The target is a DUF6916 domain-containing protein from Anaerolineae, and the sequence shown may be just one of its domains.

Target sequence: MDTLDQLEMADFAGHLNESFAVQLTDGDAYALELIEVSELSRPPDQPGRQPFALIFRNARTDAYLAQATHLLTHEDLGSLSLFLVPLGPQQDGMHYEALFT

The binder is a nanobody that starts as: QVKLQQSGGGLVQPGGSLRLSCAASESIYSIYNGGWYRQAPGNQRELVATITFTGRTNYADSVKGRFTISRDNAKNTVYLQMNNLEPGDTAVYYCNLHLLVDDLLLNIYWGQGTQVTVSS

In silico complex, binder last:
């Protein structure tokens, strides 16, 4: 069963400001703080889950994750394979977007 | 730990040419993306040119047709060929390299800057 298809915006809203970890190939972890959960528009003729976006942040601006599918782990949500898009450096760090459509 | 080696600046007359170099030659990490930025006194740092790992380039409007960014992967080096230089090109030029330090992680490095002065 593909658990990503079953996740809803509400599953993440309770975890705002919580840390997720990305495991790097050298054994280090890259921390991602969930800073935004937002609803996206859905065309009225398309069935399925209400689309939403997650924004993650890491405080470093001198490094960033490549645009790719990353394995994230979270204490309560377990392991999630999410496609992350780096949005570039912001005042508070590097931001990343994951879309659930 | 990683230091970029910039070279090639200096004083040149209007209409002249310079070639800037930015090497990560002592790094074990390959250049993924590269770029050149410049900053004149009293101004914000501005983009001049970028080059991706596939060789795709982008240029500021003010330098199109006069400047060419290129890369030499074997030397882990990015270049900026500057032709038909104008006094408005006078600035400190900084290279910016994104090095692939992990399969999934890119580190961003800035060069120390090199002065380019265009004056008669």
């Amino acid at each position: 069963m593909d658990t990503l298809d079953q996740l809803e915006m509400a599953d993440f809203a309770g975890h705002l400001n919580e840390s997720f970890a990305v495991q790097l190939t050298d054994g280090d972890a890259y921390a991602l703080e969930l800073i935004e959960v937002s609803e996206l528009s859905r065309p009225p003729d398309q069935p399925g889950r209400q689309p939403f976006a997650l924004i993650f942040r890491n405080a470093r601006t001198d490094a960033y994750l490549a645009q790719a599918t990353h394995l994230l782990t979270h204490e309560d949500l377990g392991s999630l394979s999410l496609f992350l898009v780096p949005l570039g450096p912001q005042q508070d760090g590097m931001h990343y977007e994951a879309l659930f459509t | 730990q990683v230091k970029l080696q910039q070279s090639g600046g200096g004083l040149v007359q209007p209409g002249g040419s310079l070639r800037l170099s930015c090497a990560a030659s002592e790094s074990i990490y390959s250049i993924y993306n590269g770029g050149w930025y410049r900053q004149a006194p009293g101004n914000q740092r501005e983009l001049v040119a970028t080059i991706t790992f596939t060789g795709r380039t982008n240029y500021a409007d003010s330098v199109k047709g006069r400047f060419t960014i290129s890369r030499d992967n074997a030397k882990n080096t990015v270049y900026l060929q500057m032709n038909n230089l104008e006094p408005g090109d006078t600035a400190v030029y900084y290279c910016n390299l994104h090095l692939l330090v992990d399969d999934l992680l890119l580190n961003i490095y800035w060069g120390q800057g090199t002065q380019v002065t265009v004056s008669s």

The site includes target strand residues Tyr30, Ala63 to Leu65 and Ala68 to His70, along with loop residues Gln23 to Asp26, Asp28, Arg60 to Asp62 and Ala66. Numbering is sequential along each chain rather than by an antibody scheme.

Every structure and outcome here is a computational prediction, judged at the binding interface and not measured. Each round makes replacements in the reference, the best design so far. These lie in the binder's CDR3 loop unless noted.

Problem: What happens when binder Ile108 is changed to Leu?

Solution: The result is a large predicted loss. Ile108 forms a backbone hydrogen bond with target Asp62 and rests against Asp62 and Tyr64, whereas the variant cannot be placed reliably on the target. Leucine is the same size but branches farther from the backbone, so exact shape seems to matter here. The starting design remains the reference.

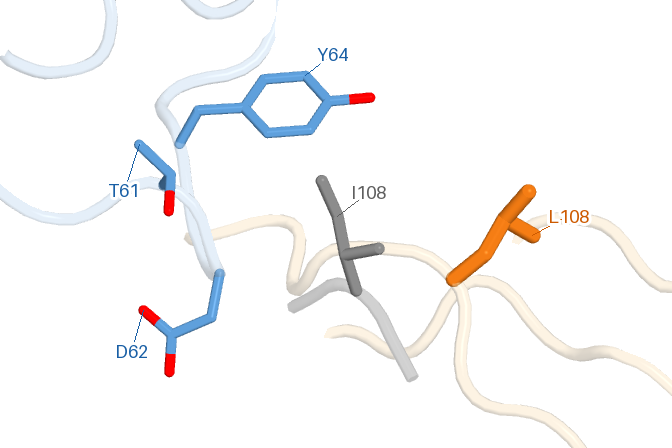
Ile108 to Leu, with the old side chain in gray, the new one in orange, and target Thr61, Asp62 and Tyr64 in blue. In every panel, a dashed line is a polar contact in that particular model; the description keeps to bonds found in a majority of the models.

Problem: How does the binder fare with Leu104 to Gly?

Solution: The prediction is essentially unchanged. Glycine gives up leucine's contact with target His70, and binder Asp102 loses a hydrogen bond to target Thr25, but the backbone bond to target Ala66 survives. Position 104 appears to contribute mainly through its backbone. Leu104 stays.

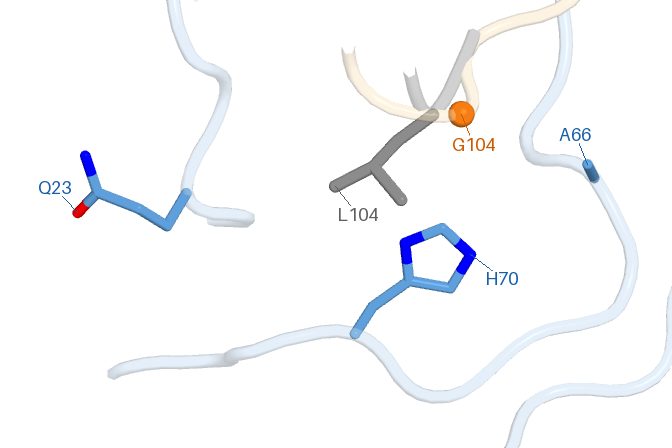
Leu104 to Gly, with target Gln23, Ala66 and His70.

Problem: What follows from changing binder His98 to Asn?

Solution: A large predicted loss follows. His98 both hydrogen-bonds to target Tyr64 and lies against it, while the variant has no dependable pose. Asparagine can also form hydrogen bonds, but it is shorter and has no ring, which may leave it unable to do both jobs. His98 is kept.

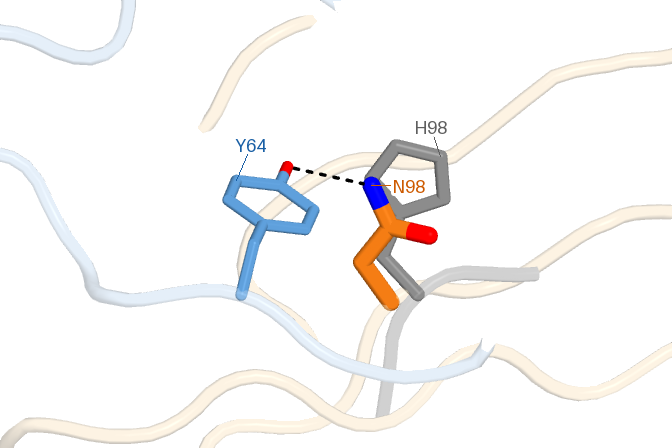
His98 to Asn, with target Tyr64.

Problem: What is the joint effect of Asp102 to Glu, Leu104 to Tyr and Asn107 to Asp in the binder?

Solution: Together they bring a predicted loss. Asp102 hydrogen-bonds to target Thr25 and Asp26, but the longer Glu102 only grazes Thr25, where binder Asp103 now bonds instead. Tyr104 keeps the backbone bond and adds packing against target Ala66 and Ala68, and position 107 remains loosely engaged. No single replacement can be blamed, and none is kept.

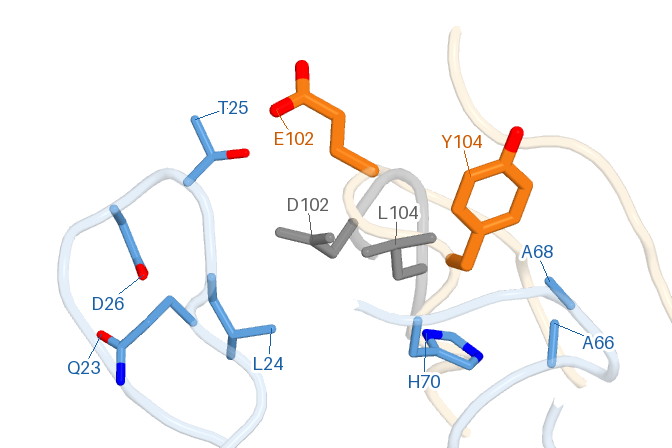
Leu104 to Tyr and Asp102 to Glu, with target Thr25, Asp26, Ala66, Ala68 and His70.

Problem: What does binder Asn107 to Tyr do?

Solution: It gives a predicted gain. Asparagine only brushes target Arg60, Asp62 and Ala63, whereas tyrosine settles against Ala63 and hydrogen-bonds to Asp28. A longer side chain seems to fill underused space. Elsewhere, binder Leu104 meets target Leu24, and binder Asp102 no longer crowds the like charge of target Asp26, though Asp102 and Asp103 each give up some contact with Thr25. This design becomes the reference.

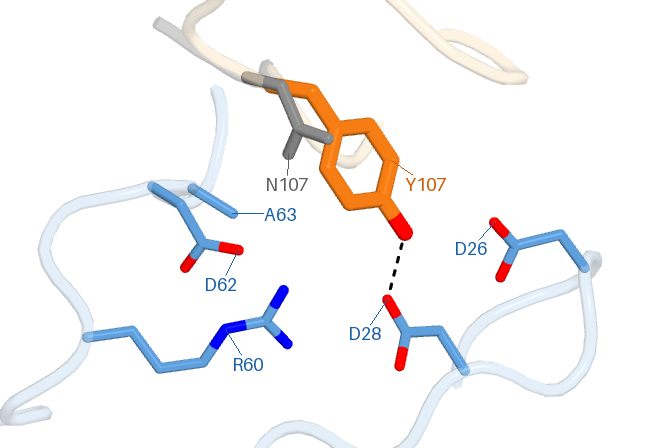
Asn107 to Tyr, with target Asp28, Arg60, Asp62 and Ala63.

Problem: How do binder Asp102 to Lys, Leu105 to Glu and Ile108 to Val work out together?

Solution: The predicted loss is large, and no convincing complex forms. In the reference, Asp102 bonds to target Thr25, Leu105 nestles among target Tyr30, Ala63, Tyr64 and Leu65, and Ile108 leans on Tyr64. Burying a charge in the mostly nonpolar patch around position 105 is a plausible cause, but the replacements are not separated. All are dropped.

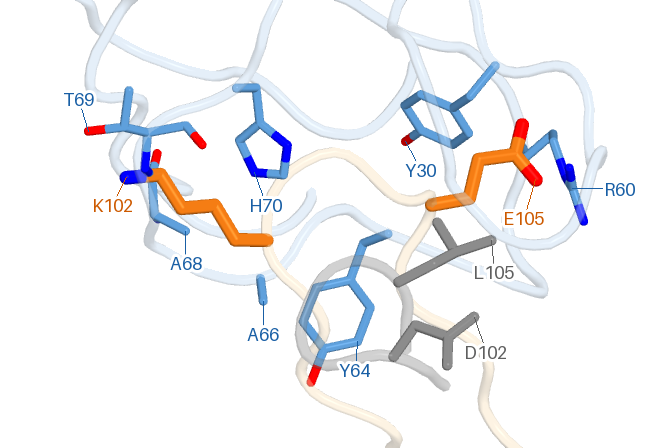
Leu105 to Glu and Asp102 to Lys, overlaid on the reference pose, with target Tyr30, Arg60, Tyr64 and His70.

Problem: What comes of binder Asp102 to Gln, Leu105 to Phe and Leu106 to Phe?

Solution: This set produces a predicted loss. Gln102 still hydrogen-bonds to target Thr25 but no longer packs against it. Phe105 keeps leucine's neighbors except target Asp28, Phe106 keeps the backbone bond to Tyr64, and binder Leu104 leaves target Leu24. The rings reach no new partners, so their bulk may be unhelpful, though the glutamine could also be responsible. The reference stands.

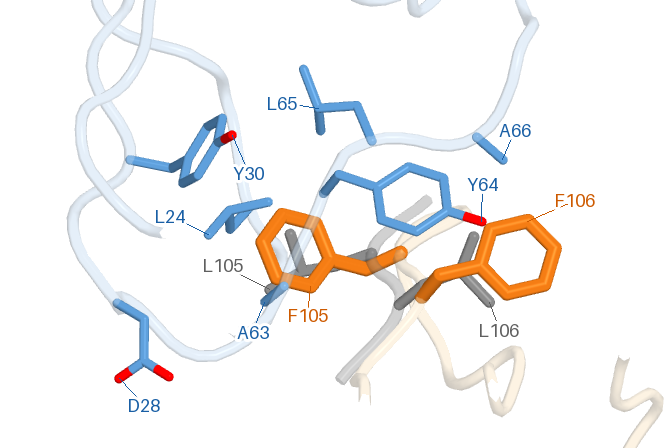
Leu105 to Phe and Leu106 to Phe, with target Tyr30, Ala63, Tyr64, Leu65 and Ala66.

Problem: Where does binder Tyr107 to Met leave the design?

Solution: It comes out about level in the prediction. Methionine keeps the packing against target Ala63 but loses the hydrogen bond to Asp28, and binder Asp102 again sits near target Asp26. This suggests that covering Ala63 matters more than that bond. Tyr107 is retained.

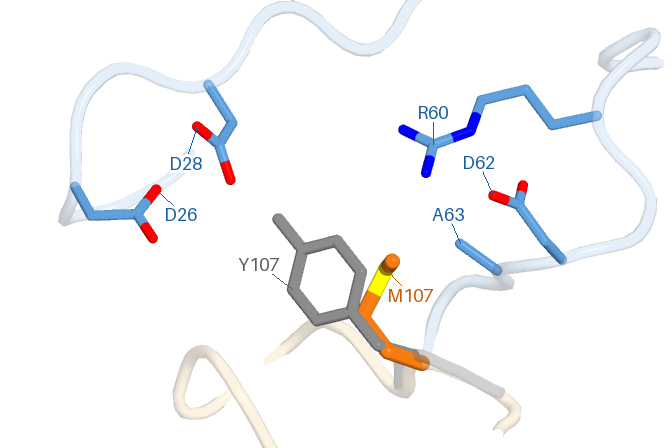
Tyr107 to Met, with target Asp26, Asp28 and Ala63.

Problem: What if the binder takes Val101 to Phe, Leu105 to Ile and Ile108 to Asp?

Solution: The outcome is a large predicted loss, with no trustworthy pose. In the reference, Val101 only skims target Asp26, Leu105 occupies the patch by Tyr30, and Ile108 contacts Asp62 and Tyr64. An aspartate at 108 would remove nonpolar contact and place a negative charge beside Asp62, making it a likely but unproven cause. Nothing is carried forward.

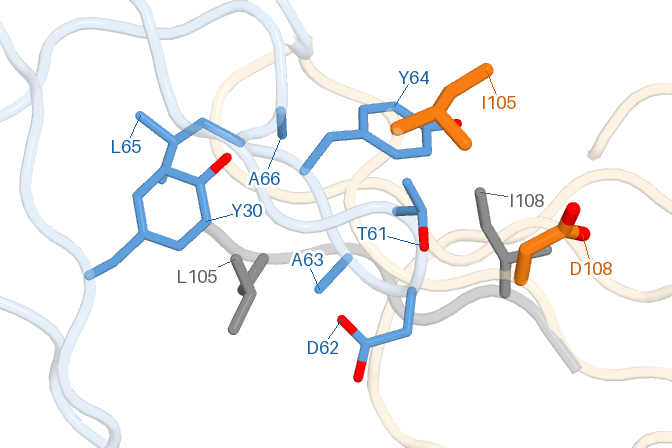
Leu105 to Ile and Ile108 to Asp, overlaid on the reference pose, with target Tyr30, Asp62 and Tyr64.

Problem: What results from binder Phe53 to Leu in CDR2, combined with Val101 to Tyr and Leu106 to Val?

Solution: The combination yields a predicted gain. Position 53 has no lasting target contact before or after, and Tyr101 has none in this model. Val106 keeps leucine's backbone bond to target Tyr64 and its packing against Tyr64 and Ala66. The new contact comes from binder Tyr32 in CDR1, which now meets Tyr64. This round alone cannot assign credit, and all three replacements enter the reference.

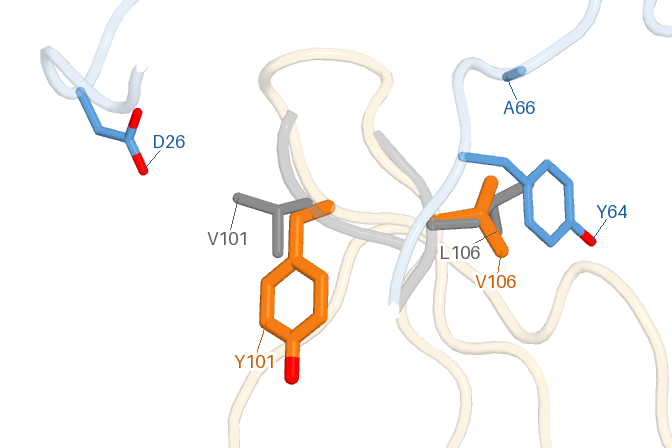
Leu106 to Val and Val101 to Tyr, with target Asp26, Tyr64 and Ala66.

Problem: How does the design respond to binder Asp103 to Asn?

Solution: There is no appreciable predicted change. Asp103 lies near the like charge of target Asp26, while neutral Asn103 makes only glancing contact with Ala66 and Ala68. The repulsion is probably weak, since removing it brings no clear benefit. Asp103 stays.

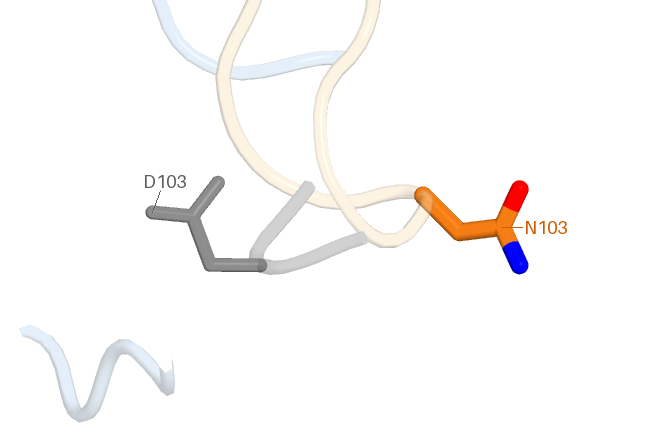
Asp103 to Asn, with the earlier binder overlaid on the new pose and no target residue near enough to draw.

Problem: What happens when binder Val106 goes back to Leu?

Solution: The reversal causes a predicted loss. Both residues make the same contacts with target Tyr64 and Ala66, but with leucine, binder Tyr32 no longer rests against Tyr64. The smaller valine may leave room for that ring, and its branching near the backbone suits an extended strand. This isolates Val106 as a contributor to the earlier gain, and it stays.

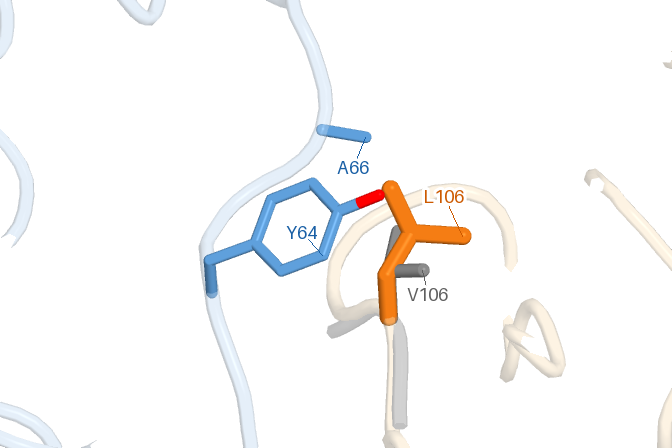
Val106 to Leu, with target Tyr64 and Ala66.

Problem: What do binder Tyr32 to Phe in CDR1, Leu100 to Asn and Ile108 to Gln do together?

Solution: They lead to a large predicted loss. Tyr32 lies against target Tyr64 and Ala66 and hydrogen-bonds to the backbone of Gln67, whereas Phe32, lacking the hydroxyl, only grazes Tyr64. Asn100 loses leucine's faint touch on Ala66, and Gln108 keeps isoleucine's contacts with Asp62 and Tyr64. The clearest contact change is at 32, but any of the three could contribute. None is adopted.

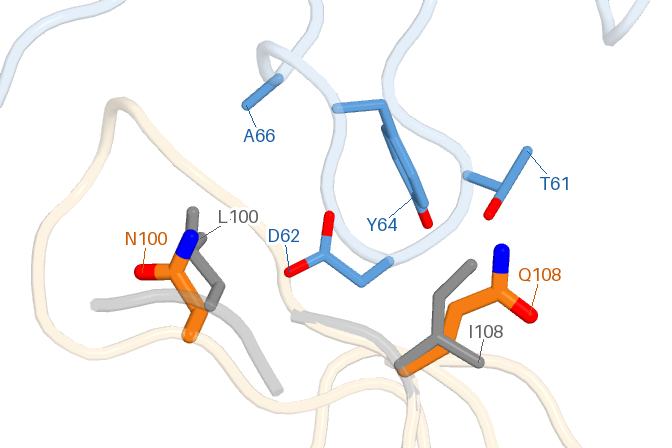
Ile108 to Gln and Leu100 to Asn, with target Asp62, Tyr64 and Ala66.

Problem: What is the effect of binder Asp103 to Pro?

Solution: A predicted loss results. Proline removes the charge near target Asp26 and lightly touches Thr25 and Ala66, but binder Asp102 now sits close to Asp26 instead. Since asparagine is tolerated here, proline's rigid backbone is a likelier cause than the missing charge. The reference is unchanged.

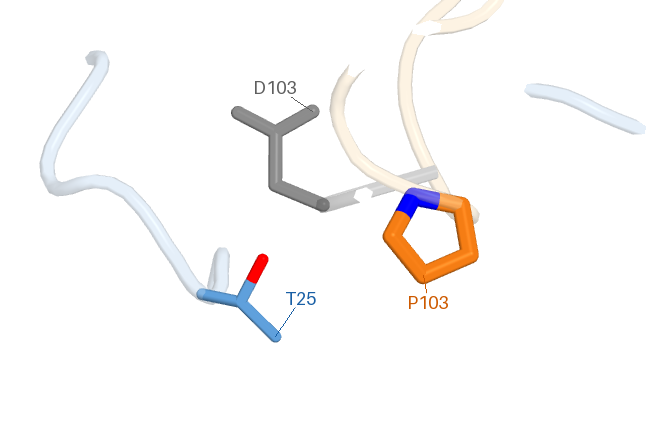
Asp103 to Pro, with the earlier binder overlaid on the new pose, and target Thr25.

Problem: How does binder Leu104 to Asn compare with the reference?

Solution: The two are predicted to be about even. Asparagine loses the packing against target His70 but preserves the backbone bond to Ala66. As with glycine, the side chain seems to matter little while that bond holds. Leu104 remains.

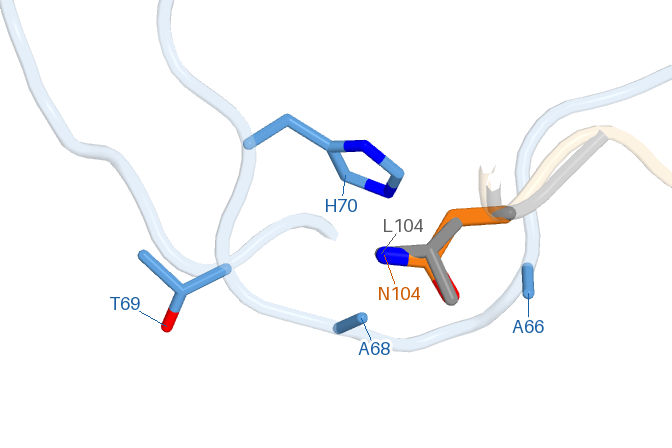
Leu104 to Asn, with target Ala66, Ala68 and His70.

Problem: What does binder Leu105 to Ile do on its own?

Solution: It brings a predicted gain. Isoleucine keeps leucine's contacts with target Leu24, Tyr30 and Ala63 but gives up Tyr64 and Leu65. Binder Tyr107 gains packing against target Asp28, while binder Val106 loses Ala66. The contacts do not clearly explain the gain, though isoleucine's preference for strand geometry may help. Its earlier failure in combination evidently depended on the context. This variant becomes the reference.

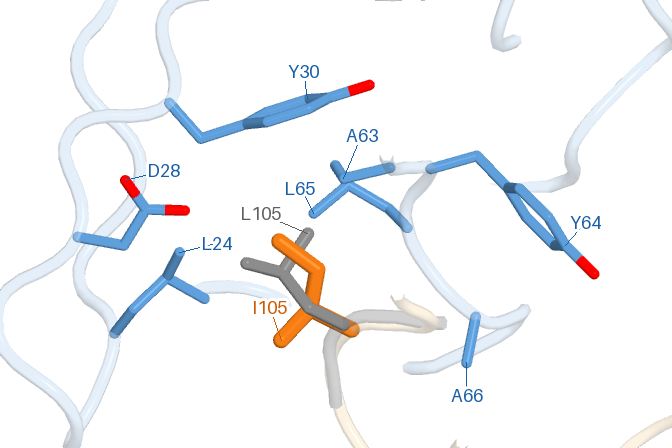
Leu105 to Ile, with target Leu24, Tyr30, Ala63, Tyr64 and Leu65.

Problem: What follows from binder Tyr107 to Leu?

Solution: The replacement gives a predicted loss. Tyrosine now hydrogen-bonds to target Asp26 and Asp28 and lies against Asp28 and Ala63, whereas leucine only brushes Asp62 and Ala63. Binder Ile105 also loses target Tyr30. Methionine is tolerated in an earlier reference, so leucine's shorter reach may matter more than its missing hydroxyl. Tyr107 stays.

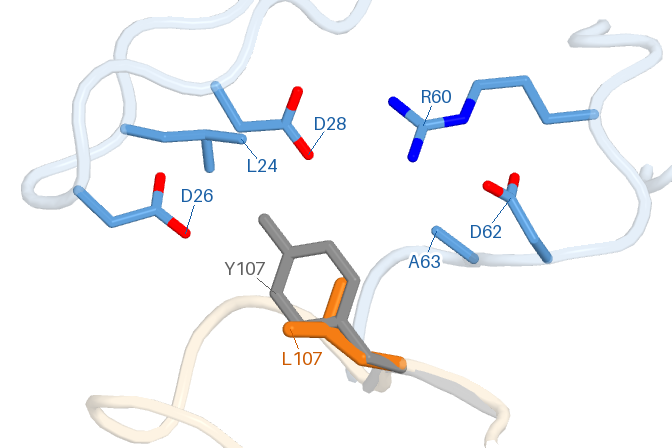
Tyr107 to Leu, with target Asp26, Asp28, Asp62 and Ala63.

The best design overall carries Phe53 to Leu, Val101 to Tyr, Leu105 to Ile, Leu106 to Val and Asn107 to Tyr. It shows a large predicted gain over the start, with a confidently modelled interface in which Tyr101 now rests against target Thr25 and Asp26.

Final sequence: QVKLQQSGGGLVQPGGSLRLSCAASESIYSIYNGGWYRQAPGNQRELVATITLTGRTNYADSVKGRFTISRDNAKNTVYLQMNNLEPGDTAVYYCNLHLLYDDLIVYIYWGQGTQVTVSS

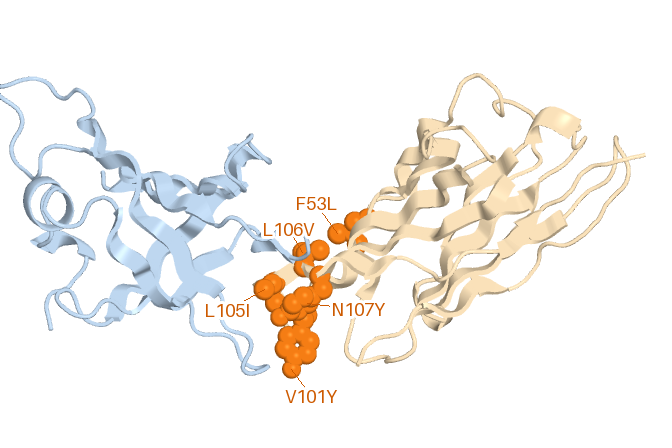
The whole final complex, with the target pale blue, the binder pale orange, and side chains that differ from the start as orange spheres.

For this target, the predictions favor a CDR3 that runs alongside it like an extra strand, with the backbones of binder positions 104, 106 and 108 hydrogen-bonded to target Ala66, Tyr64 and Asp62. Target Tyr64 is the hub, surrounded by binder His98, Tyr32, a compact Val106 and Ile108.

They also favor isoleucine at 105, facing target Leu24, Tyr30 and Ala63, and a long side chain at 107 that covers Ala63, with tyrosine also bonding to the target's aspartates. Binder Asp102 holds target Thr25, although it is never replaced alone. Position 104 tolerates small or polar side chains, and 103 accepts asparagine.

The predictions disfavor asparagine at 98, proline at 103, and leucine at 106, 107 or 108, where even similar chemistry does not make up for a different shape. Charges at 105 or 108 and removal of the Tyr32 hydroxyl also look risky, though that evidence comes only from combined replacements.